Nanobody substitutions against a DUF4440 domain-containing protein

The surface this nanobody covers is a stretch of strands and loops on a DUF4440 domain-containing protein from Actinomycetes, where hydrophobic side chains lie among charged and polar ones. Nothing here was measured: both structures and outcomes come from a model.

Target sequence: MTDDVAEVLQLEKRRLRALVERDMSVADRIHAADYELISPGGRTHTKDAYLADVASKRLEYLVFEPTTPIAVRESAGLIVLRYAARIRLSIGVADEVEFRAWHTDHYEKRDGEWVVVWSQATQISDPNP

Starting nanobody: EVQLLESGGGEVQPGGSLRLSCAASGFVFYFADMSWYRQAPGKQREWVSTILMDGKTYYAESVKGRFTISRDNAKNTLYLQMSSLRAEDTAVYYCAKLKGNARTFTVSSVNYWGQGTLVTVKP

The two are predicted to dock like this:
């Protein structure tokens, strides 16, 4: 494990904790200005829209935790993480949504600092209608 | 405050088509599983179709191949395209947001109901 990989793994843990605890100063530093999230339904969300929803509790993470080891791919200036996560949300109502998803997070090194530039969630669903 | 506002109901001839819409507000639509149910006079409310947050769809056997559920997450809107309508499709149709922990599509899985829109298929 390189020093850069160790750093990015720590940043991902801090990022998830910041989202759950609504530590928006930490979240703002880790997410690149041009960050985008692709949510399970395929919609893209900009950094500003996504973090505003977290800050306002319109989107409230109750649980966001990896349930598998974090797989890593590294190239010069790019580190990609992949893991399955358990996610529980409050979505602006007195109800909670819980699902599992594969999560891929792309980090780039910009001006000597690692920042996340893309996240994508693919829902692991197994409904039995 | 959650609101589910259905529209698009009306009268139609057998074999005809209608498109129902449901405008949703008061929750984060793109993280919700959404469904349509219907209730004919004197009958229990029954499940019609479900679309999950990731876009995966499910249909009751009685409507499979004739109805298409869809969602537009940017507009917070749920749709039901109904084709090849039959007299037995006559019912009040309800938009529904499922509970976040729902494991089945029975009525007990519904968190919030819309007011309903009447679809009448003439004999």
């Amino acid at each position: 494990m390189t020093d850069d990989v160790a750093e990015v793994l720590q940043l991902e843990k801090r990022r998830l904790r910041a989202l759950v605890e609504r530590d928006m100063s930490v979240a703002d530093r880790i997410h690149a200005a041009d960050y985008e999230l692709i949510s399970p339904g395929g919609r893209t969300h900009t950094k500003d829209a996504y973090l505003a929803d977290v800050a306002s509790k319109r989107l409230e993470y109750l649980v966001f935790e990896p349930t598998t080891p974090i797989a890593v791919r590294e190239s010069a200036g790019l580190i990609v993480l992949r893991y399955a996560a358990r996610i529980r949300l409050s979505i602006g109502v007195a109800d909670e949504v819980e699902f599992r998803a594969w999560h891929t997070d792309h980090y780039e090194k910009r001006d000597g600092e690692w920042v996340v530039v893309w996240s994508q969630a693919t829902q692991i669903s197994d409904p039995n209608p | 405050e959650v609101q589910l506002l259905e529209s698009g109901g009306g009268e139609v001839q057998p074999g005809g088509s209608l498109r129902l819409s449901c405008a949703a507000s008061g929750f984060v639509f793109y993280f919700a599983d959404m469904s349509w149910y219907r209730q004919a006079p004197g009958k229990q409310r029954e499940w019609v179709s479900t679309i999950l947050m990731d876009g995966k769809t499910y249909y009751a056997e009685s409507v499979k191949g004739r109805f298409t559920i869809s969602r537009d997450n940017a507009k917070n809107t749920l749709y039901l395209q109904m084709s090849s309508l039959r007299a037995e499709d006559t019912a009040v149709y309800y938009c529904a947001k499922l509970k976040g922990n729902a494991r089945t599509f029975t009525v007990s899985s519904v968190n919030y109901w819309g007011q309903g829109t009447l679809v009448t298929v003439k004999p």

Numbering runs sequentially along each chain, and residues belong to the binder unless marked as the target's. Each candidate is made from the working design, the best so far, and compared with it.

1. What does D54N do in CDR2? Prediction: the modelled interface holds about level, and D54 stays. Aspartate touches target P40 and Q123 and hydrogen-bonds to target S125. The neutral amide bonds to target Q123 instead, perhaps offsetting contacts lost here and at M53 and Y58.

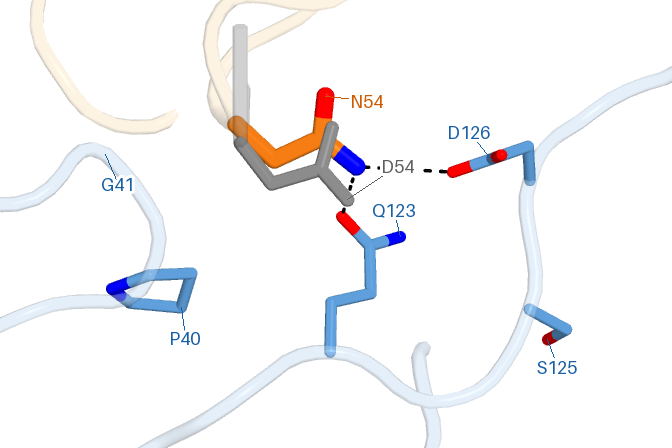
D54N near target Q123 and S125, with the old side chain gray, the new one orange and target residues blue. Only one of the repeated predictions is pictured each time, with dashes for its possible hydrogen bonds; the text goes by what most predictions agree on, which may be fewer bonds.

2. How does Y30V fare in CDR1? Prediction: this candidate is expected to be a weaker binder. Tyrosine rests against target S39 and H45. Valine may be too short to reach them, though the model cannot place it reliably.

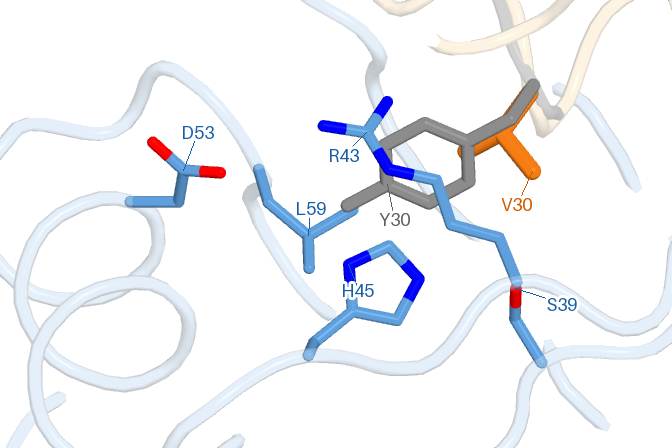
Y30V overlaid on the earlier pose, near target S39, R43 and H45.

3. What follows from F31Y in CDR1? Prediction: the modelled interface improves, and Y31 enters the working design. The ring keeps its hydrophobic neighbours, target L59, L89, I91 and F99, and adds target P40. This wider packing plausibly outweighs the loss of M53's backbone hydrogen bond to target G41.

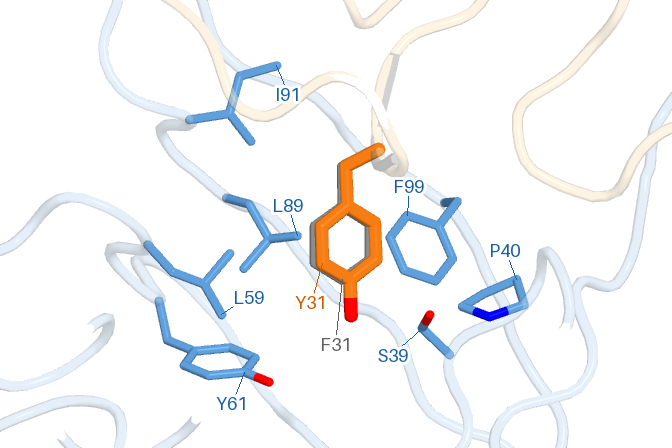
F31Y among target P40, L59, L89, I91 and F99.

4. What if CDR3 takes F105Y and N111D together? Prediction: the modelled interface deteriorates sharply. F105 lay against target P129, and N111 hydrogen-bonded to target D95. The new arrangement is uncertain; repulsion between two aspartates is plausible, but neither substitution is tested alone.

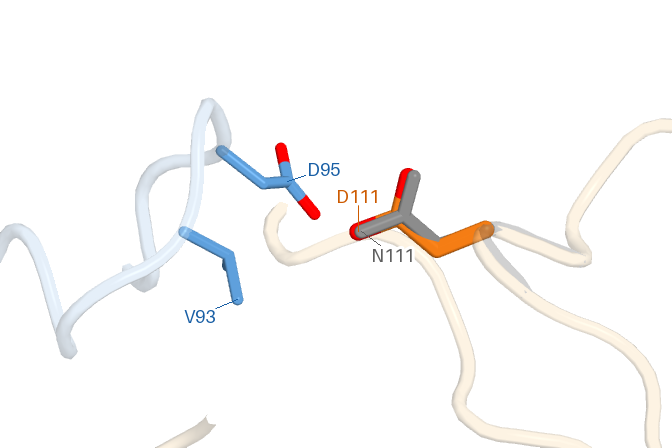
N111D overlaid on the earlier pose, near target V93 and D95.

5. And if N111D comes with L98N, also in CDR3? Prediction: a far weaker binder is expected. L98 only grazed target D95, N111's hydrogen-bond partner, and neither replacement can be positioned with confidence. Two setbacks sharing N111D cast suspicion on its charge without proving the case.

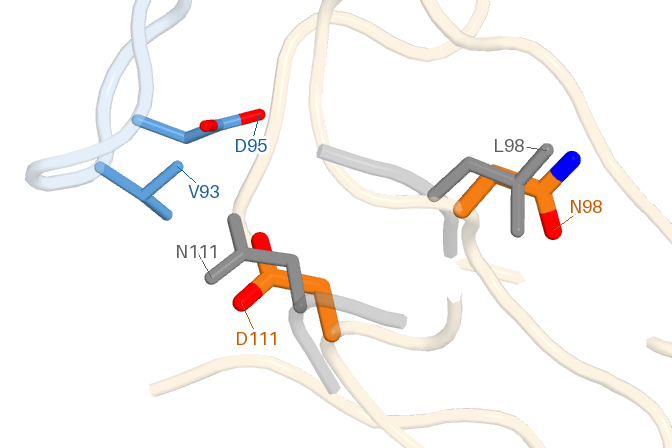
N111D and L98N with target V93 and D95.

6. What comes of M53H in CDR2 with R103F in CDR3? Prediction: the modelled interface deteriorates greatly. M53 nestled against target P40, F99 and Q123, while R103 brushed the target's C-terminal end. No dependable pose emerges. Polar histidine may suit that patch less than flexible methionine, although R103F could contribute.

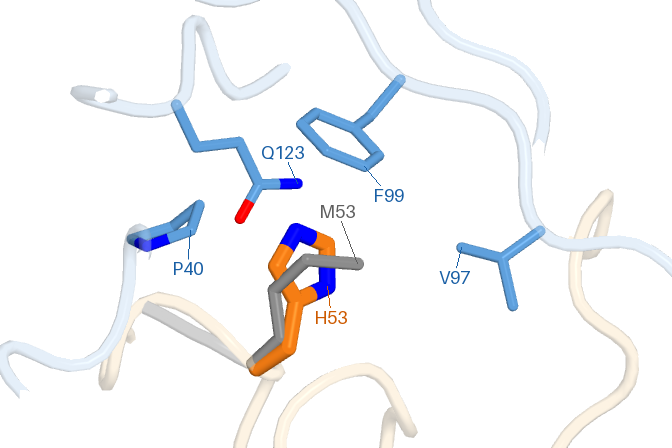
M53H overlaid on the earlier pose, near target P40, F99 and Q123.

7. Where do Y30D in CDR1 and K56R in CDR2 lead? Prediction: the candidate is expected to be a stronger binder, and both are carried forward. D30 trades the ring's packing for a salt bridge with target R43. R56 hydrogen-bonds to the backbone of target D126, where lysine bonded to target S125. N101 also gains contacts with target V97 and E98, while V28 and N111 lose hydrogen bonds. Charge pairing is an appealing explanation, but the credit cannot be divided.

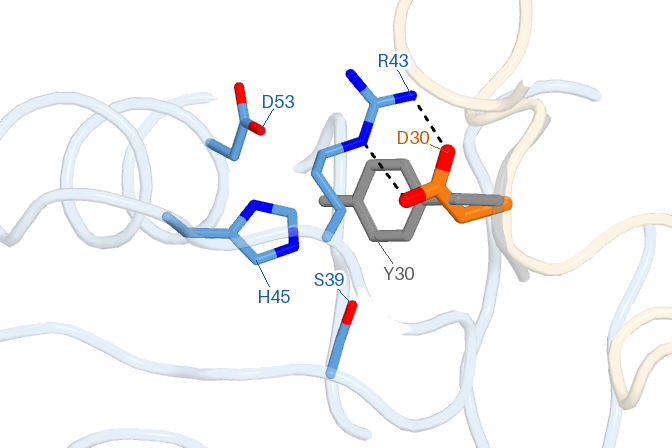
Y30D beside target S39, R43 and H45.

8. How about D30I in CDR1 with N101D in CDR3? Prediction: the modelled interface deteriorates severely. The geometry is unresolved, but isoleucine cannot keep the salt bridge to target R43. N101 bonded to the backbone of target E98, an acidic neighbourhood that may repel aspartate.

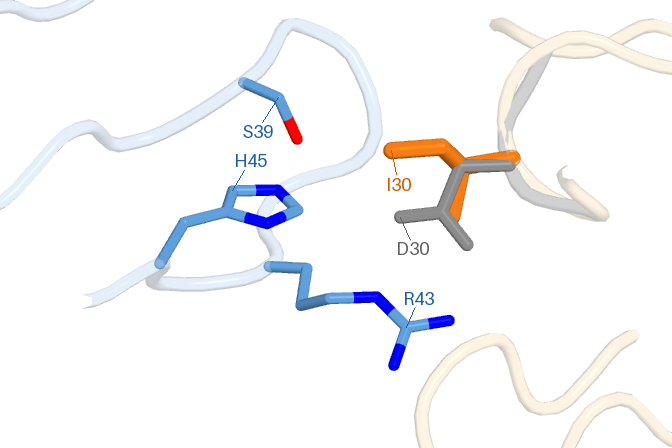
D30I overlaid on the earlier pose, near target S39, R43 and H45.

9. What happens when CDR2 takes M53Y and R56K? Prediction: expect a much weaker binder. M53 contacted target F99 and Q123, and R56 the backbone of target D126; their replacements have no trustworthy placement. Since lysine served at 56 earlier, the bulky tyrosine is the likelier cause.

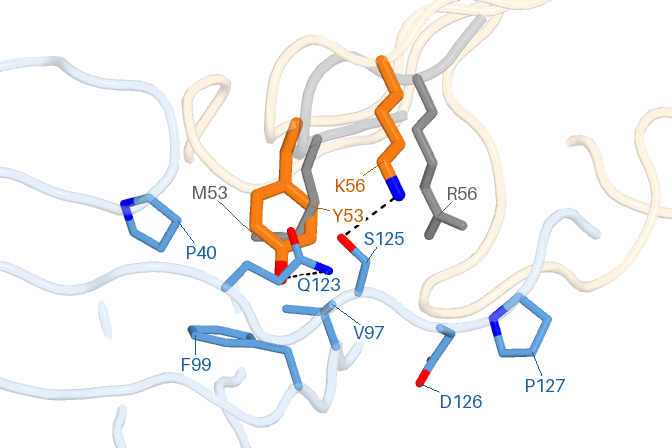
M53Y and R56K with target F99, Q123 and D126.

10. What is the effect of Y58F in CDR2 plus K97V in CDR3? Prediction: the modelled interface deteriorates. The binder shifts, position 58 leaves target P129, and V97 meets target R58. Losing lysine's salt bridge to target D95 may matter, though the shift blurs the explanation.

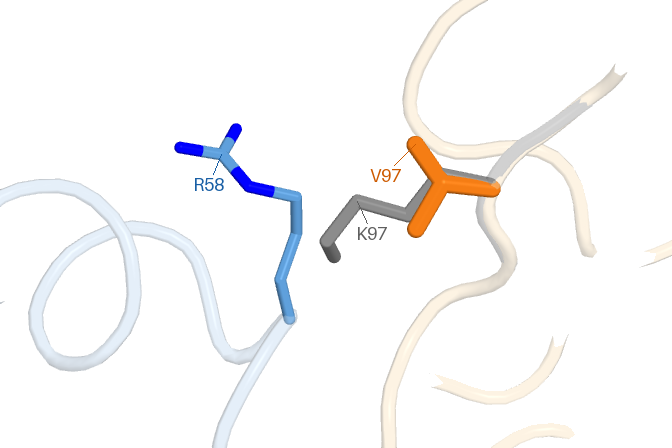
K97V near target R58, with the old binder overlaid on the new pose.

11. How does G100H play out in CDR3? Prediction: it is expected to give a weaker binder. Histidine keeps the backbone hydrogen bond to target D95 and adds contacts along target E96, V97 and E98. Meanwhile N101 loses its hold on that strand, so the new contacts may displace more useful ones.

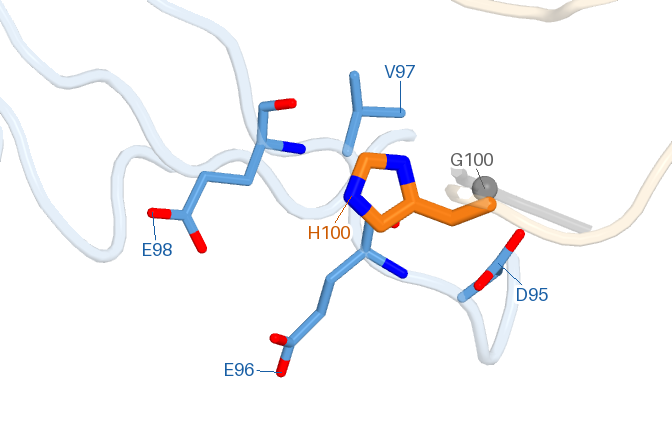
G100H alongside target D95, E96, V97 and E98.

12. What about F27S in CDR1 with R103K in CDR3? Prediction: the modelled interface improves, and the working design takes both. Position 27 moves from target V93 to target R58, and K97 gains packing against target I91. Either residue at 103 merely skims target P129. The smaller serine may let the loops settle differently, but its effect is not isolated.

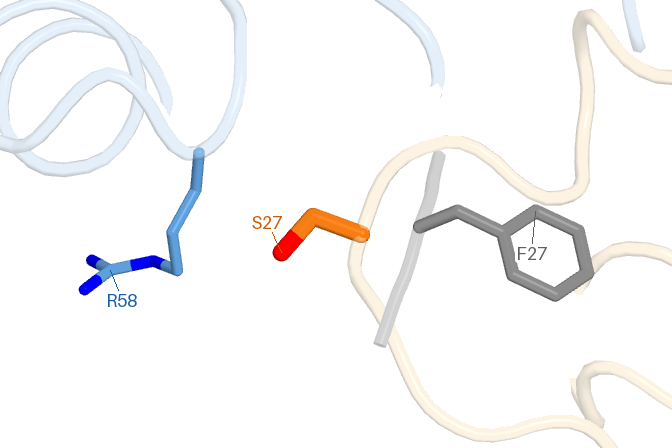
F27S near target R58, with the old binder overlaid on the new pose.

13. What do V28S in CDR1 and N111H in CDR3 bring? Prediction: the modelled interface deteriorates. S28 still touches target I91, and H111 gains a hydrogen bond to target D95. However, the binder repositions, swapping the hydrogen bonds of D54, R56 and N73 to target S125, D126 and G41 for other contacts. Serine may also be a poorer partner for isoleucine.

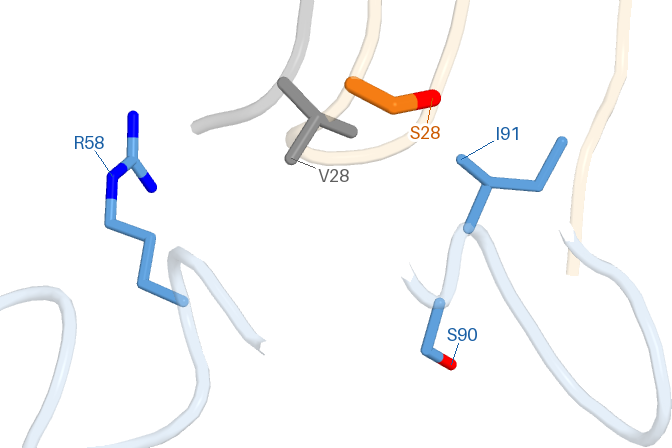
V28S near target R58, S90 and I91.

14. Suppose D54S in CDR2 accompanies G100W in CDR3: what then? Prediction: the candidate is expected to be a far weaker binder. D54 hydrogen-bonded to target Q123 and S125, and G100 to target D95. The model settles on no clear pose. As with histidine, a large side chain at 100 may disturb the loop.

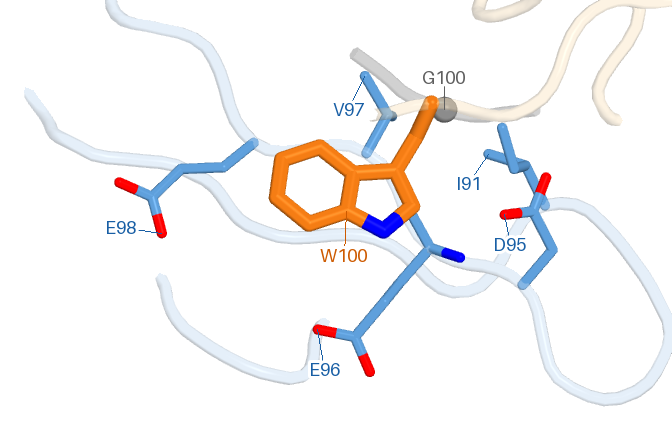
G100W overlaid on the earlier pose, near target I91 and D95 through E98.

15. How does CDR3 respond to N101D with N111S? Prediction: the modelled interface deteriorates steeply. S111 hydrogen-bonds to target D95, but D101 gives up target V97 and E98 and scarcely reaches target E96. Aspartate lacks asparagine's hydrogen-bond donor and brings negative charge to an acidic strand, which could explain the retreat.

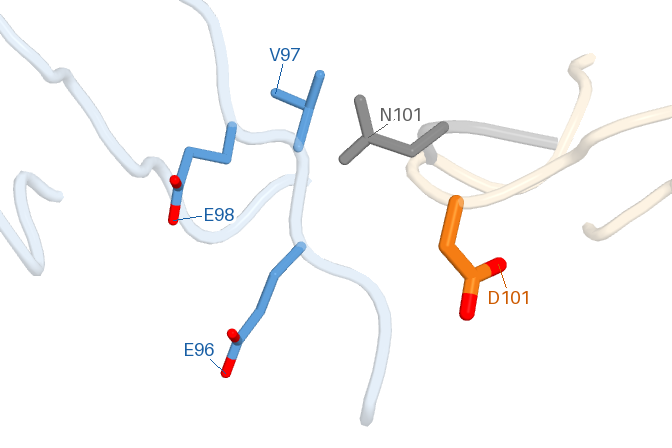
N101D beside target E96, V97 and E98.

16. What results from S27M in CDR1 and R56L in CDR2? Prediction: a weaker binder is expected. M27 contacts target R58 and I91, but leucine loses arginine's bond to target D126. Framework N73 and N76 also lose hydrogen bonds to target G41 and R43, and added CDR1 contacts apparently do not compensate.

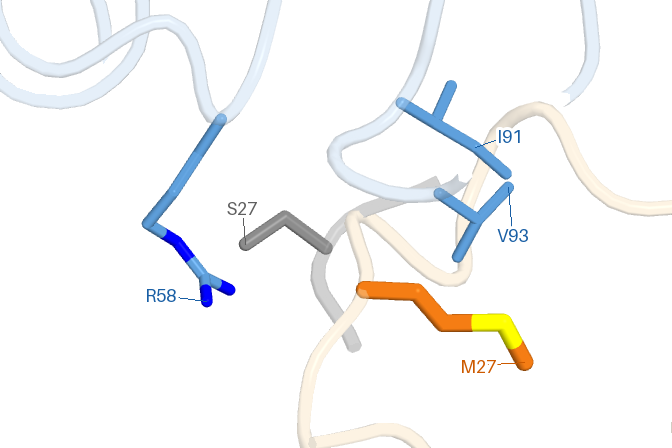
S27M near target R58, I91 and V93.

17. And D54S in CDR2 with N101V in CDR3? Prediction: the modelled interface deteriorates by a wide margin. Placement is doubtful, but valine's side chain cannot hydrogen-bond to the backbone of target E98, and serine may fall short of target S125. Either could be responsible.

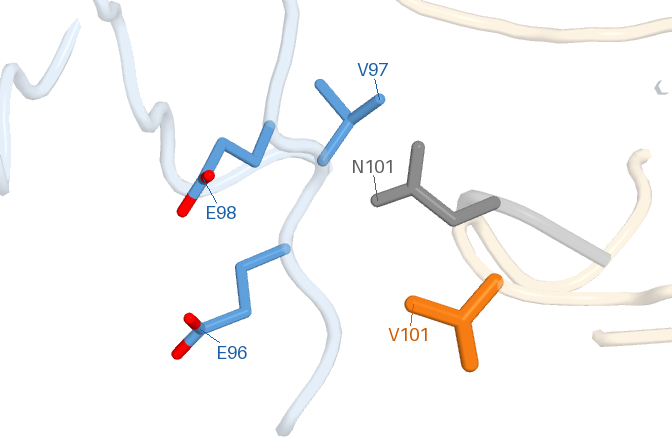
N101V overlaid on the earlier pose, near target E96, V97 and E98.

18. What does D30W alone do in CDR1? Prediction: this candidate is expected to be a much weaker binder. Tryptophan finds no reliable position and cannot form the salt bridge to target R43. Because tyrosine was accommodated earlier, the greater bulk may matter alongside the lost charge.

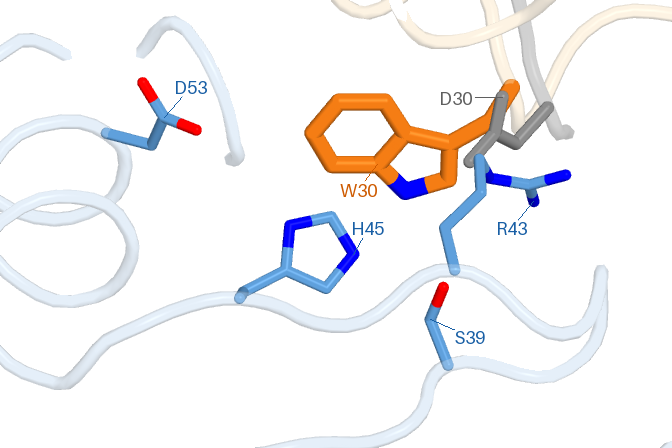
D30W overlaid on the earlier pose, near target S39, R43 and H45.

The best design is candidate 12, carrying F27S, Y30D, F31Y, K56R and R103K. It is expected to be a far stronger binder than the start, and its interface is modelled with moderate confidence.

Final sequence: EVQLLESGGGEVQPGGSLRLSCAASGSVFDYADMSWYRQAPGKQREWVSTILMDGRTYYAESVKGRFTISRDNAKNTLYLQMSSLRAEDTAVYYCAKLKGNAKTFTVSSVNYWGQGTLVTVKP

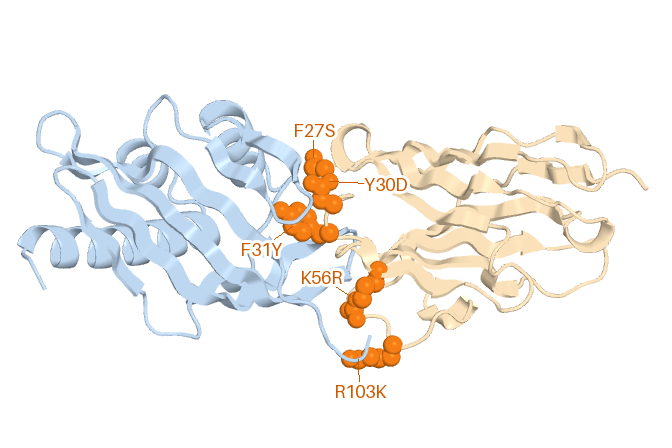
The whole final complex, with the target pale blue, the binder pale orange and side chains that differ from the start as orange spheres.

So what does this target want from a binder? In CDR1, the predictions favor tyrosine at 31 against the hydrophobic patch around target L59, L89 and F99, and aspartate at 30 opposite target R43; single substitutions support both. Paired substitutions suggest, less firmly, a small residue at 27 and a hydrophobic one at 28.

In CDR2, they favor flexible, nonpolar methionine at 53, a hydrogen-bonding aspartate or asparagine at 54, and arginine at 56 reaching the target backbone. In CDR3, they favor lysine at 97 for target D95, glycine at 100, and a neutral hydrogen-bond donor at 101.

The predictions argue against acidic residues at 101 and 111, which face the target's acidic stretch, and against rings at 53, although all of these were tried only in pairs. They also disfavor bulk at 100 and valine, isoleucine or tryptophan at 30.